# Editing a nanobody against a Ciona ubiquitin-like protease family protein

The target is a ubiquitin-like protease family profile domain-containing protein from Ciona.

Target sequence: MKMDEIVLSYHDSLLRKSDLSLLEAGNWLNDKLIGFMFEYYQNEIFAENAEKVSFLDPDFVQLIKLLPDTDIEGLISPLNLGTKRLIFLPINNNPDPEAGGSHWSLLVLDQDLNIFEHYDSYGDTNYLVAVEVASKFSSILKSQVKKVPTPQQCNGSDCGVYVIKIALLIGQSKLRSSPWKPDQLTYDIISRERENMKELILSKAGSS

Starting nanobody, numbered sequentially along the chain: EVQLVESGGGLVQAGGSLRLSCVASGITKDSPRMAWYRQPPGNERDWVATIYYDLPFYADSVKGRFTVSRDNAKNTLYLQMNSLEPEDTATYYCWDRRYDIWGQGTLVTVSS

The two are predicted to dock like this:
């Protein structure tokens, strides 16, 4: 595979021109873009809440899926995940890292409410995967996964954008008492989010 | 240019040992995760072992026999393989999460 130019190096995230191009309308977001945005949320947007929240990289969730159940605590405990009020887990239904066929949704572990919430912008596509991932966190929280009514995407490509935007809105609501409404997830807002992400990435690339 | 180059593969008798190395060149920051995968002849690529920061994890089929480690000063990931079985015959690949790149692989053949 041909390597293309690195656009941004941000903590553990590295984005190339090909990753950035996926922000154009009609393209699926990959794990690199979701991972970068979650790292941005963790280190900047919600920095003052760092001890209370974890925005997990999609790659971390894939590692959880690979591990035998007997090994999960060896990953969770050293990262102090048990002390977090909120844990945001991006869910992908494809066990392989390869492109194609993937659907993104969001699982939120909420220790204040003692519940898992699952947000899926395309029906219940990822619910069973979300339940399986939630079961791996039983040392932190042993609870059912609630299907949260979620605005539905009107195309086949925006699921990753919904994950990113919903994670932001939930973080603002639960950590800053800034409630959100479904009309904050309209087609126009989701489309603008792609442009907002592109501007953010280019701004950080220019300052480095 | 960032590259991963595996080495240390070869032919070994069942019960024997090999140590694989994966040297990363052109990197500027250590990756949060590196992993070993293997592809047996005619089969799909299987996960073998992961190092997440400094925490090692293993597939059930190799637990107790294989040890993953890394030396960040040398930009090298290691896989120590002991008690090798013919079923361990595969091309072994190194993968780096940060750069999202694979090495070219090193062939391990375990004879009975």
């Amino acid at each position: 595979m041909k390597m293309d130019e690195i656009v941004l190096s941000y903590h553990d995230s590295l984005l190339r021109k090909s990753d950035l191009s996926l922000l154009e309308a009609g393209n699926w977001l990959n794990d690199k873009l979701i991972g970068f945005m979650f790292e941005y949320y963790q280190n900047e947007i919600f920095a003052e809440n760092a001890e209370k929240v974890s925005f997990l990289d999609p790659d971390f969730v894939q590692l959880i899926k690979l591990l035998p159940d007997t090994d999960i605590e060896g990953l969770i405990s050293p990262l102090n995940l048990g002390t977090k009020r909120l844990i945001f887990l991006p869910i992908n239904n494809n066990p392989d890292p390869e492109a194609g066929g993937s659907h993104w949704s969001l699982l939120v572990l909420d220790q204040d409410l003692n519940i898992f919430e699952h947000y899926d912008s395309y029906g219940d596509t990822n619910y069973l995967v979300a339940v399986e991932v939630a079961s791996k966190f039983s040392s932190i929280l042993k609870s059912q996964v609630k299907k949260v009514p979620t605005p539905q995407q009107c195309n086949g490509s925006d699921c990753g954008v919904y994950v990113i935007k919903i994670a932001l809105l939930i973080g603002q609501s639960k950590l800053r008492s800034s409630p959100w409404k479904p009309d904050q997830l309209t087609y126009d807002i989701i489309s603008r989010e792609r442009e907002n992400m592109k501007e953010l990435i280019l701004s950080k690339a220019g300052s480095s | 240019e960032v590259q991963l180059v595996e080495s240390g593969g070869g032919l070994v008798q069942a019960g024997g040992s090999l140590r694989l190395s994966c040297v990363a060149s052109g990197i500027t920051k250590d990756s949060p995760r590196m992993a070993w995968y293997r592809q047996p002849p005619g089969n799909e690529r299987d996960w073998v072992a992961t190092i997440y920061y400094d925490l090692p994890f293993y597939a059930d089929s190799v637990k107790g026999r294989f040890t993953v480690s890394r030396d960040n000063a040398k930009n090298t990931l290691y896989l120590q393989m002991n008690s090798l079985e013919p079923e361990d015959t595969a091309t072994y690949y190194c993968w780096d999460r940060r750069y999202d790149i694979w090495g070219q692989g090193t062939l391990v053949t375990v004879s009975s």

All structures and binding effects here are computed estimates that still need testing at the bench.

## Round 1: Arg98His, Tyr99Asp and Asp100Trp

These edits fall in the binder's CDR3 loop. Arg98 hydrogen-bonds to target Ser9 and the His11 backbone, Tyr99 rests on target Leu14, and Asp100 grazes target Lys32. Together, the edits are predicted to weaken binding.

Asp99 forms a salt bridge with target Arg16, and Trp100 reaches target Asp31 and Ala99, but His98 lacks both of the arginine's hydrogen bonds. The new contacts probably cannot replace that reach. The starting design remains the baseline.

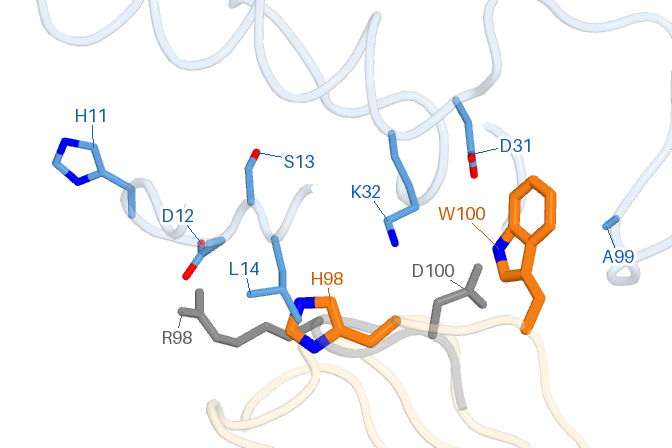
Arg98His and Asp100Trp near target His11, Leu14, Asp31 and Lys32, with old side chains gray, new ones orange and target residues blue. In every panel, a dashed line is a polar contact in that particular model; the text counts only contacts that most of the models share.

## Round 2: Tyr58Arg

Tyr58, in CDR2, only brushes target Asp71. For the Tyr58Arg variant, we'd expect stronger binding than the baseline's.

Arg58 makes just glancing contact with target Pro68 and Asp71. A positive charge may suit the nearby aspartate, but the contacts offer no clear explanation. This variant becomes the baseline.

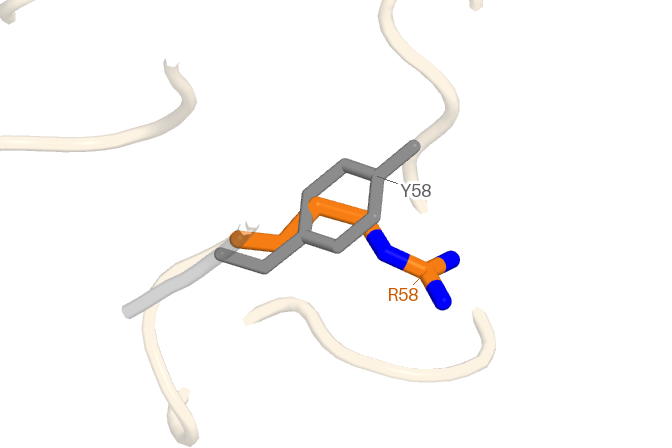
Tyr58Arg, with no target residue close enough to be drawn.

## Round 3: Tyr53Arg, Leu55Gln and Arg58Tyr

In CDR2, Tyr53 hydrogen-bonds to target Asp12, Leu55 leans on target Pro78, and Arg58 skims target Pro68 and Asp71. Against the target, this form is predicted to perform worse than the baseline.

Arg53 makes a salt bridge with target Asp12, but Gln55 leaves the proline and Tyr58 finds no lasting partner. Lost nonpolar contact and the reversal of round 2 could both contribute. The baseline stays.

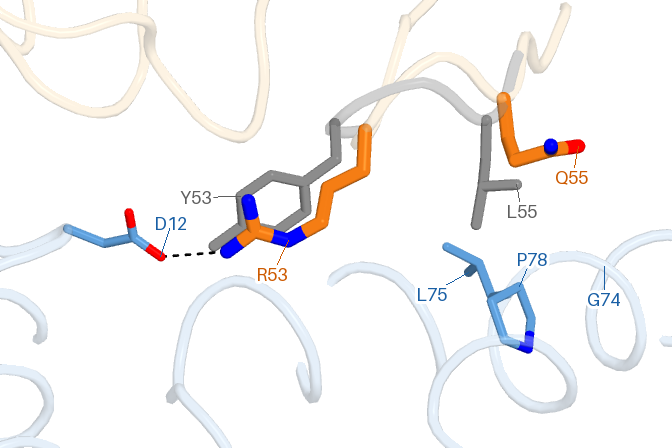
Leu55Gln and Tyr53Arg with target Asp12, Gly74, Leu75 and Pro78.

## Round 4: Leu55Gln

Here only Leu55, the residue against target Pro78, changes. Relative to the baseline, Leu55Gln is likely detrimental to binding.

Gln55 still meets the proline, but binder Phe57 loses target Gly74 and binder Asp60 loses target Pro68. In this pose, a polar amide seems to support the surrounding packing less well than leucine does. The edit is dropped.

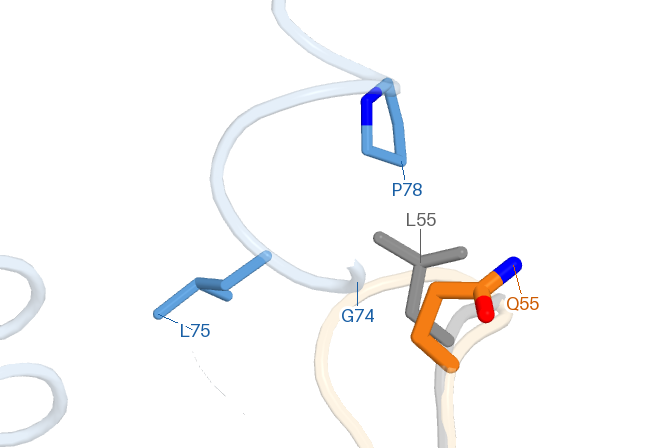
Leu55Gln beside target Gly74, Leu75 and Pro78.

## Round 5: Tyr53Gly, Phe57Leu and Arg98Gln

Tyr53 bonds to target Asp12, Phe57 in CDR2 covers target Leu67, Gly74 and Leu75, and Arg98 bonds to target Ser9 and the backbone of His11 and Asp12. As I read the prediction, this combination is a large loss for binding.

The variant cannot be docked with confidence, so its contacts are unknown. Shrinking side chains at several attachment points plausibly leaves too little to hold it. Nothing carries forward.

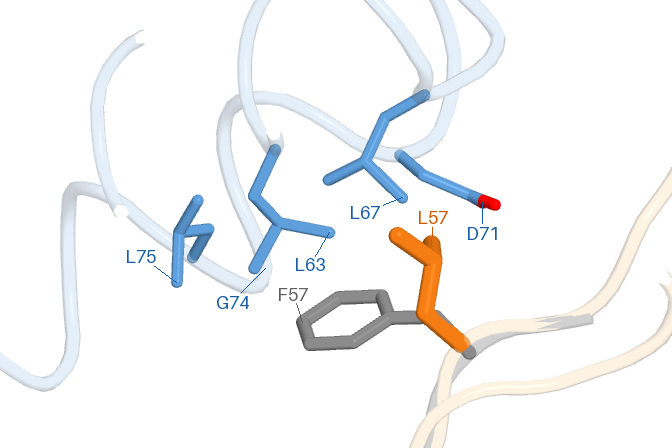
Phe57Leu, with the variant laid onto the earlier design's pose, near target Leu63, Leu67 and Leu75.

## Round 6: Phe57Gly

This edit removes the ring that lies over target Leu67, Gly74 and Leu75. Phe57Gly is predicted to weaken binding greatly.

Gly57 hardly reaches the target. Binder Leu55 slips from target Pro78 to Leu75, and binder Lys63 loses its salt bridge with target Asp71. The likely cost is a hydrophobic patch left poorly covered while the binder stays in much the same position. The baseline keeps Phe57.

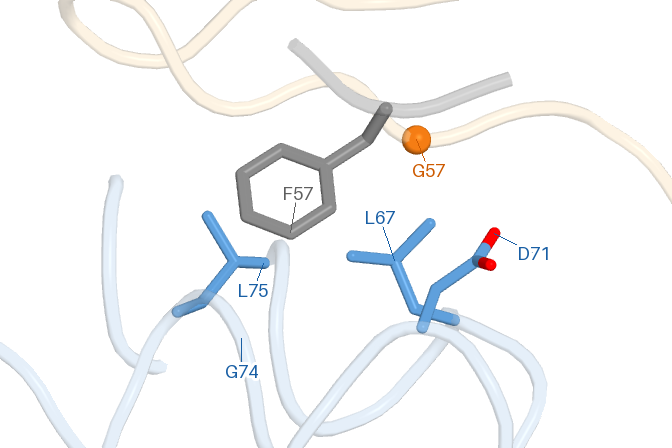
Phe57Gly with target Leu67, Asp71, Gly74 and Leu75.

## Round 7: Arg33Asn, Thr50Lys and Arg97His

Arg33 in CDR1 pairs with target Asp59, Thr50 in CDR2 touches target Leu63, and Arg97 in CDR3 forms salt bridges with target Asp31, Asp57 and Asp59. For this variant, we'd expect binding to be far weaker than the baseline's.

Asn33 hydrogen-bonds to target Asp59 and Lys50 pairs with it, but His97 contacts only target Lys32. A lysine and a mostly uncharged histidine probably cannot satisfy this acidic cluster as the arginines do. The baseline is unchanged.

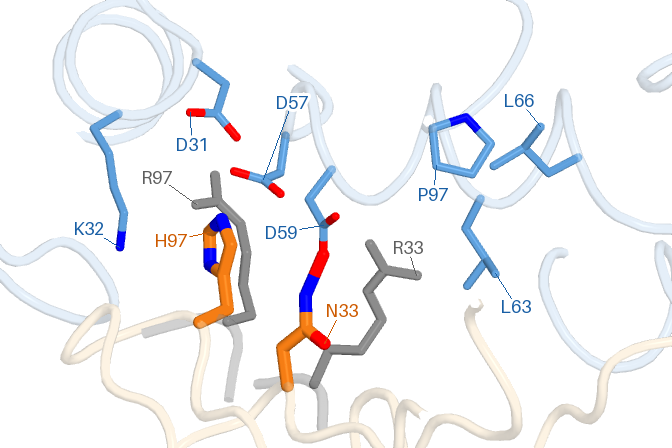
Arg97His and Arg33Asn near target Asp31, Lys32, Asp57 and Asp59.

## Round 8: Tyr53Gly, Leu55Phe and Phe57Leu

Tyr53 bonds to target Asp12, while Leu55 and Phe57 span target Leu67, Gly74, Leu75 and Pro78. This form is predicted to perform much worse than the baseline.

Phe55 takes over target Gly74 and Leu75, and Leu57 settles on target Leu63 and Leu67. Gly53 holds nothing, and binder Pro32 also leaves target Asp12. Rearranged hydrophobic contacts apparently fail to make up for those losses. These edits are discarded.

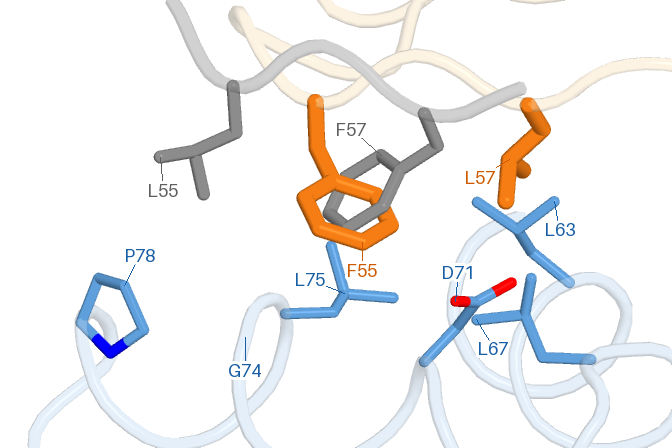
Phe57Leu and Leu55Phe with target Leu63, Leu67, Leu75 and Pro78.

## Round 9: Asp100Val

In the current baseline, Asp100 forms a salt bridge with target Lys32. Asp100Val is likely neutral for binding.

Val100 still lies against the lysine, and the backbone of binder Arg97 gains a hydrogen bond to it. The salt bridge may be worth little, as is common for ion pairs exposed to water. The baseline retains Asp100.

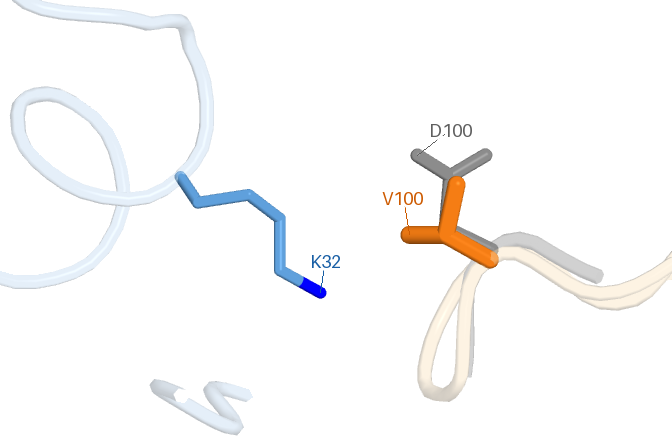
Asp100Val next to target Lys32.

## Round 10: Arg33Pro, Leu55Met and Arg97Tyr

Arg33 and Arg97 engage the target's aspartate cluster, and Leu55 sits on target Pro78. The way I see the prediction, these edits are a major loss for binding.

No reliable pose emerges. As in round 7, both arginines are gone, which suggests that their charge matters, although neither is tested alone. The baseline stands.

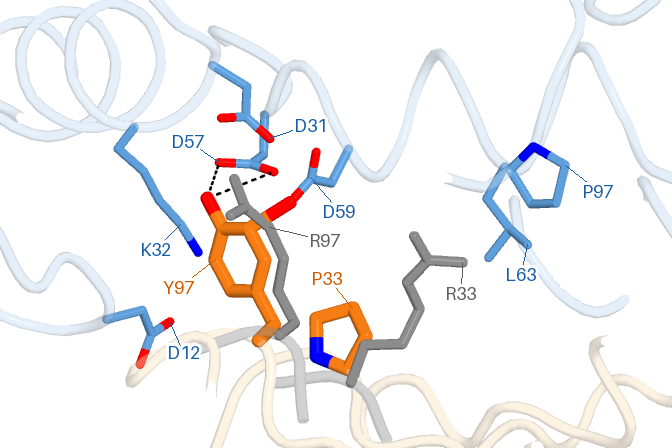
Arg97Tyr and Arg33Pro near target Asp31, Asp57 and Asp59.

## Round 11: Met34Glu, Tyr53Arg and Arg58Tyr

Met34 in CDR1 has no consistent target contact, Tyr53 bonds to target Asp12, and Arg58 grazes target Pro68 and Asp71. Together, the edits are predicted to strengthen binding.

Arg53 forms a salt bridge with target Asp12, and binder Tyr52 and Arg98 gain contacts with target Leu79 and Asp12, respectively. Tyr58 stays marginal and Glu34 has no steady partner. The charge pair may help, but round 3 has it too. This variant differs from that one in keeping Leu55 and adding Glu34, so credit cannot be assigned. It becomes the baseline.

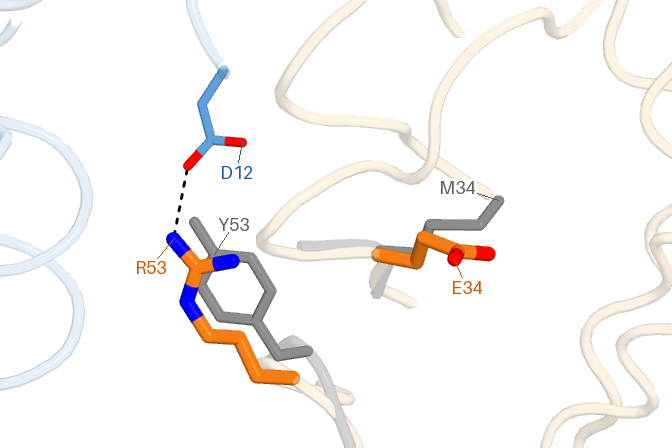
Tyr53Arg and Met34Glu, shown with target Asp12.

## Round 12: Phe57Gly

In the new baseline, Phe57 still covers target Leu67, Gly74 and Leu75. For the Phe57Gly variant, we'd expect binding on par with the baseline's.

This time the binder shifts. Its framework Trp47 reaches target Asp71 and Leu75, and its Tyr52 bonds to the target Asp57 backbone, while its Lys29 leaves target His11. Tryptophan seems to take over some of the missing ring's work, which does not happen in round 6. The same edit can behave differently in another background. The baseline stays.

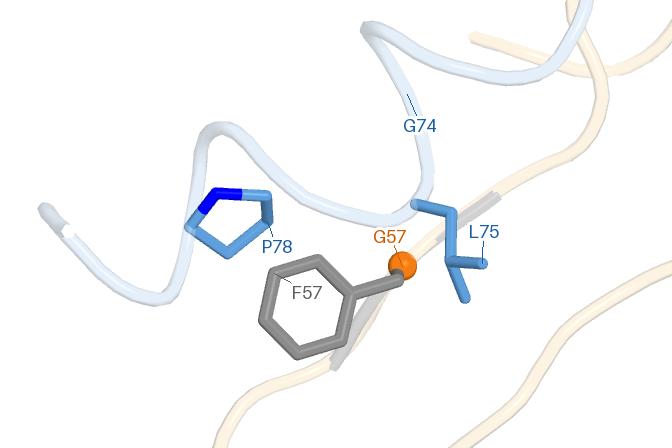
Phe57Gly, with the old binder laid onto the new pose, near target Gly74, Leu75 and Pro78.

## Round 13: Pro32Leu, Leu55Ser and Phe57His

Pro32 in CDR1 rests against target Asp12, while Leu55 and Phe57 cover the patch around target Leu75 and Pro78. This form is predicted to perform far worse than the baseline.

The pose moves here too. Leu32 keeps target Asp12, but Ser55 loses contact and His57 retains only target Leu75. These smaller, more polar residues probably cover the patch poorly, with little gained elsewhere. None of the edits is kept.

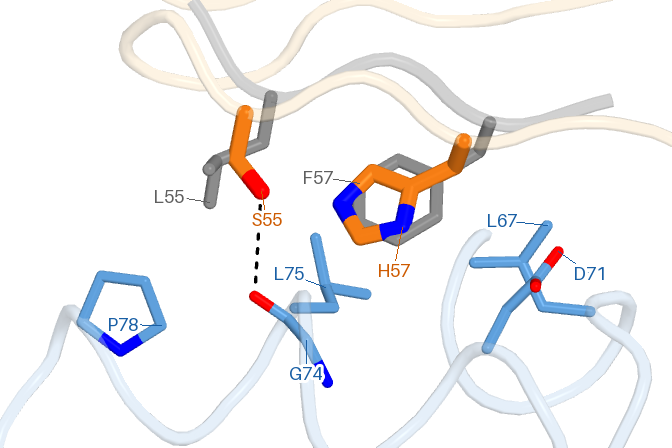
Phe57His and Leu55Ser with target Leu67, Gly74, Leu75 and Pro78.

## Round 14: Lys29Thr, Pro32Arg and Arg53Asn

Lys29 in CDR1 bonds to the target His11 backbone, Pro32 touches target Asp12, and Arg53 pairs with that aspartate. Relative to the baseline, the combination is likely very detrimental to binding.

Arg32 takes over the salt bridge, but Thr29 disengages, Asn53 only skims target Leu79, and binder Tyr52 loses that leucine. Supplying the charge from another position seems insufficient when other contacts go. The baseline holds.

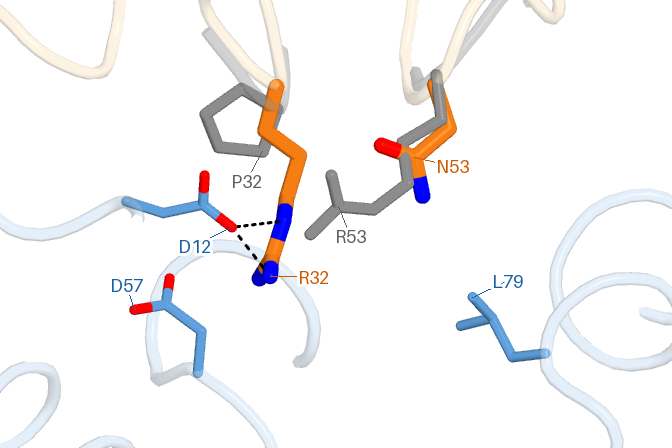
Pro32Arg and Arg53Asn with target Asp12, Asp57 and Leu79.

## Round 15: Leu55Gln, Phe57Gly and Asp100Val

Leu55 meets target Pro78, Phe57 lies over target Leu67, Gly74 and Leu75, and Asp100 pairs with target Lys32. On my reading of the prediction, this set makes no real difference to binding.

The binder shifts much as in round 12, with its Trp47 reaching target Leu75. Gln55 now lies along target Pro78 and Leu79, while Val100 scarcely contacts target Lys32. The shifted pose may accommodate glutamine better than the pose of round 4. The baseline is unchanged.

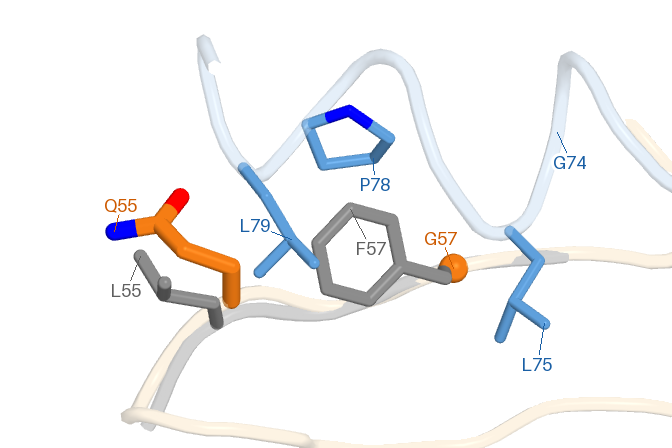
Phe57Gly and Leu55Gln, with the old binder laid onto the new pose, near target Leu75, Pro78 and Leu79.

## Round 16: Pro32Tyr, Leu55Gln and Phe57Gly

Pro32 sits against target Asp12, Leu55 against target Pro78, and Phe57 against target Leu67, Gly74 and Leu75. These edits are predicted to strengthen binding.

Again the pose shifts, and Gln55 meets target Pro78 and Leu79. Binder Trp47 gains target Leu63 and Asp71, and binder Arg33 adds a salt bridge with target Asp57. Tyr32 only brushes target Asp12, so any benefit from it is probably indirect. This variant also differs from round 15 in keeping Asp100, so the tyrosine's effect is not isolated. It becomes the baseline.

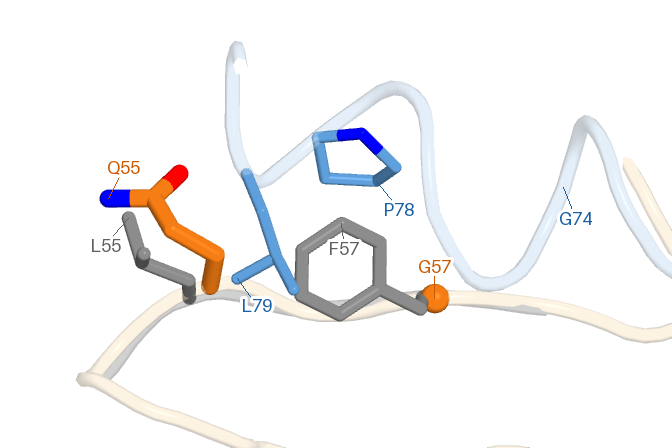
Phe57Gly and Leu55Gln, with the old binder laid onto the new pose, near target Gly74, Pro78 and Leu79.

## Round 17: Tyr32Phe, Arg53Met and Tyr58Gly

Tyr32 grazes target Asp12, Arg53 now hydrogen-bonds to target Ser54 and the Phe55 backbone, and Tyr58 makes a backbone hydrogen bond with target Gly74. For this variant, we'd expect weaker binding than the baseline's.

Gly58 preserves the backbone bond, but Phe32 loses contact and binder Arg33 loses its salt bridge with target Asp59. Met53 leans on target Leu79 and cannot replace the arginine's hydrogen bonds, a plausible part of the cost. The baseline stays.

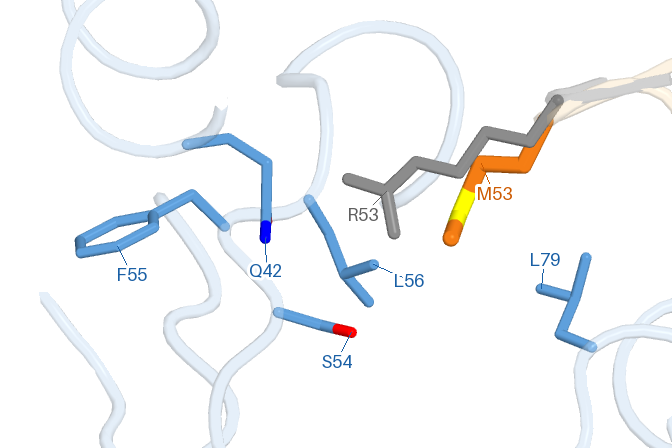
Arg53Met with target Ser54, Phe55 and Leu79.

## What this target wants from a binder

The best design comes from round 16 and carries Pro32Tyr, Met34Glu, Tyr53Arg, Leu55Gln and Phe57Gly. It is predicted to bind far better than the starting nanobody, with a confidently modelled interface.

Final sequence: EVQLVESGGGLVQAGGSLRLSCVASGITKDSYREAWYRQPPGNERDWVATIYRDQPGYADSVKGRFTVSRDNAKNTLYLQMNSLEPEDTATYYCWDRRYDIWGQGTLVTVSS

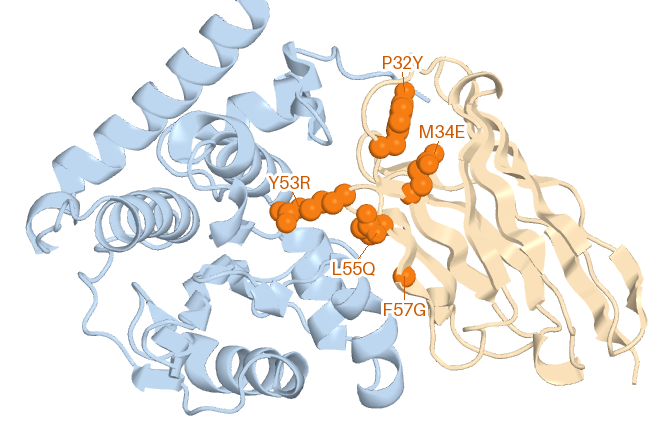
The final complex, with the target pale blue, the binder pale orange and side chains that differ from the start as orange spheres.

The predictions favor arginines at binder positions 33 and 97, facing target Asp31, Asp57 and Asp59. They also favor long hydrogen-bond donors: binder Arg98 for target Ser9 and His11, and binder Arg53 for target Ser54 and Phe55. Every variant that replaces one of these arginines fares worse, though always alongside other edits.

The target's hydrophobic surface appears to need broad cover. Binder Trp47 supplies it at target Leu63, Leu67 and Leu75, binder Tyr52 at target Phe60 and Leu79, and binder Tyr99 at target Leu14. The original pose favors Leu55 and Phe57 in the binder, whereas the shifted pose accepts Gln55 and Gly57. Binder position 100 tolerates aspartate or valine.

Overall, the predictions argue against stripping positive charge from the acidic cluster, shortening the hydrogen-bond donors, or uncovering the target's leucines without another side chain to take over.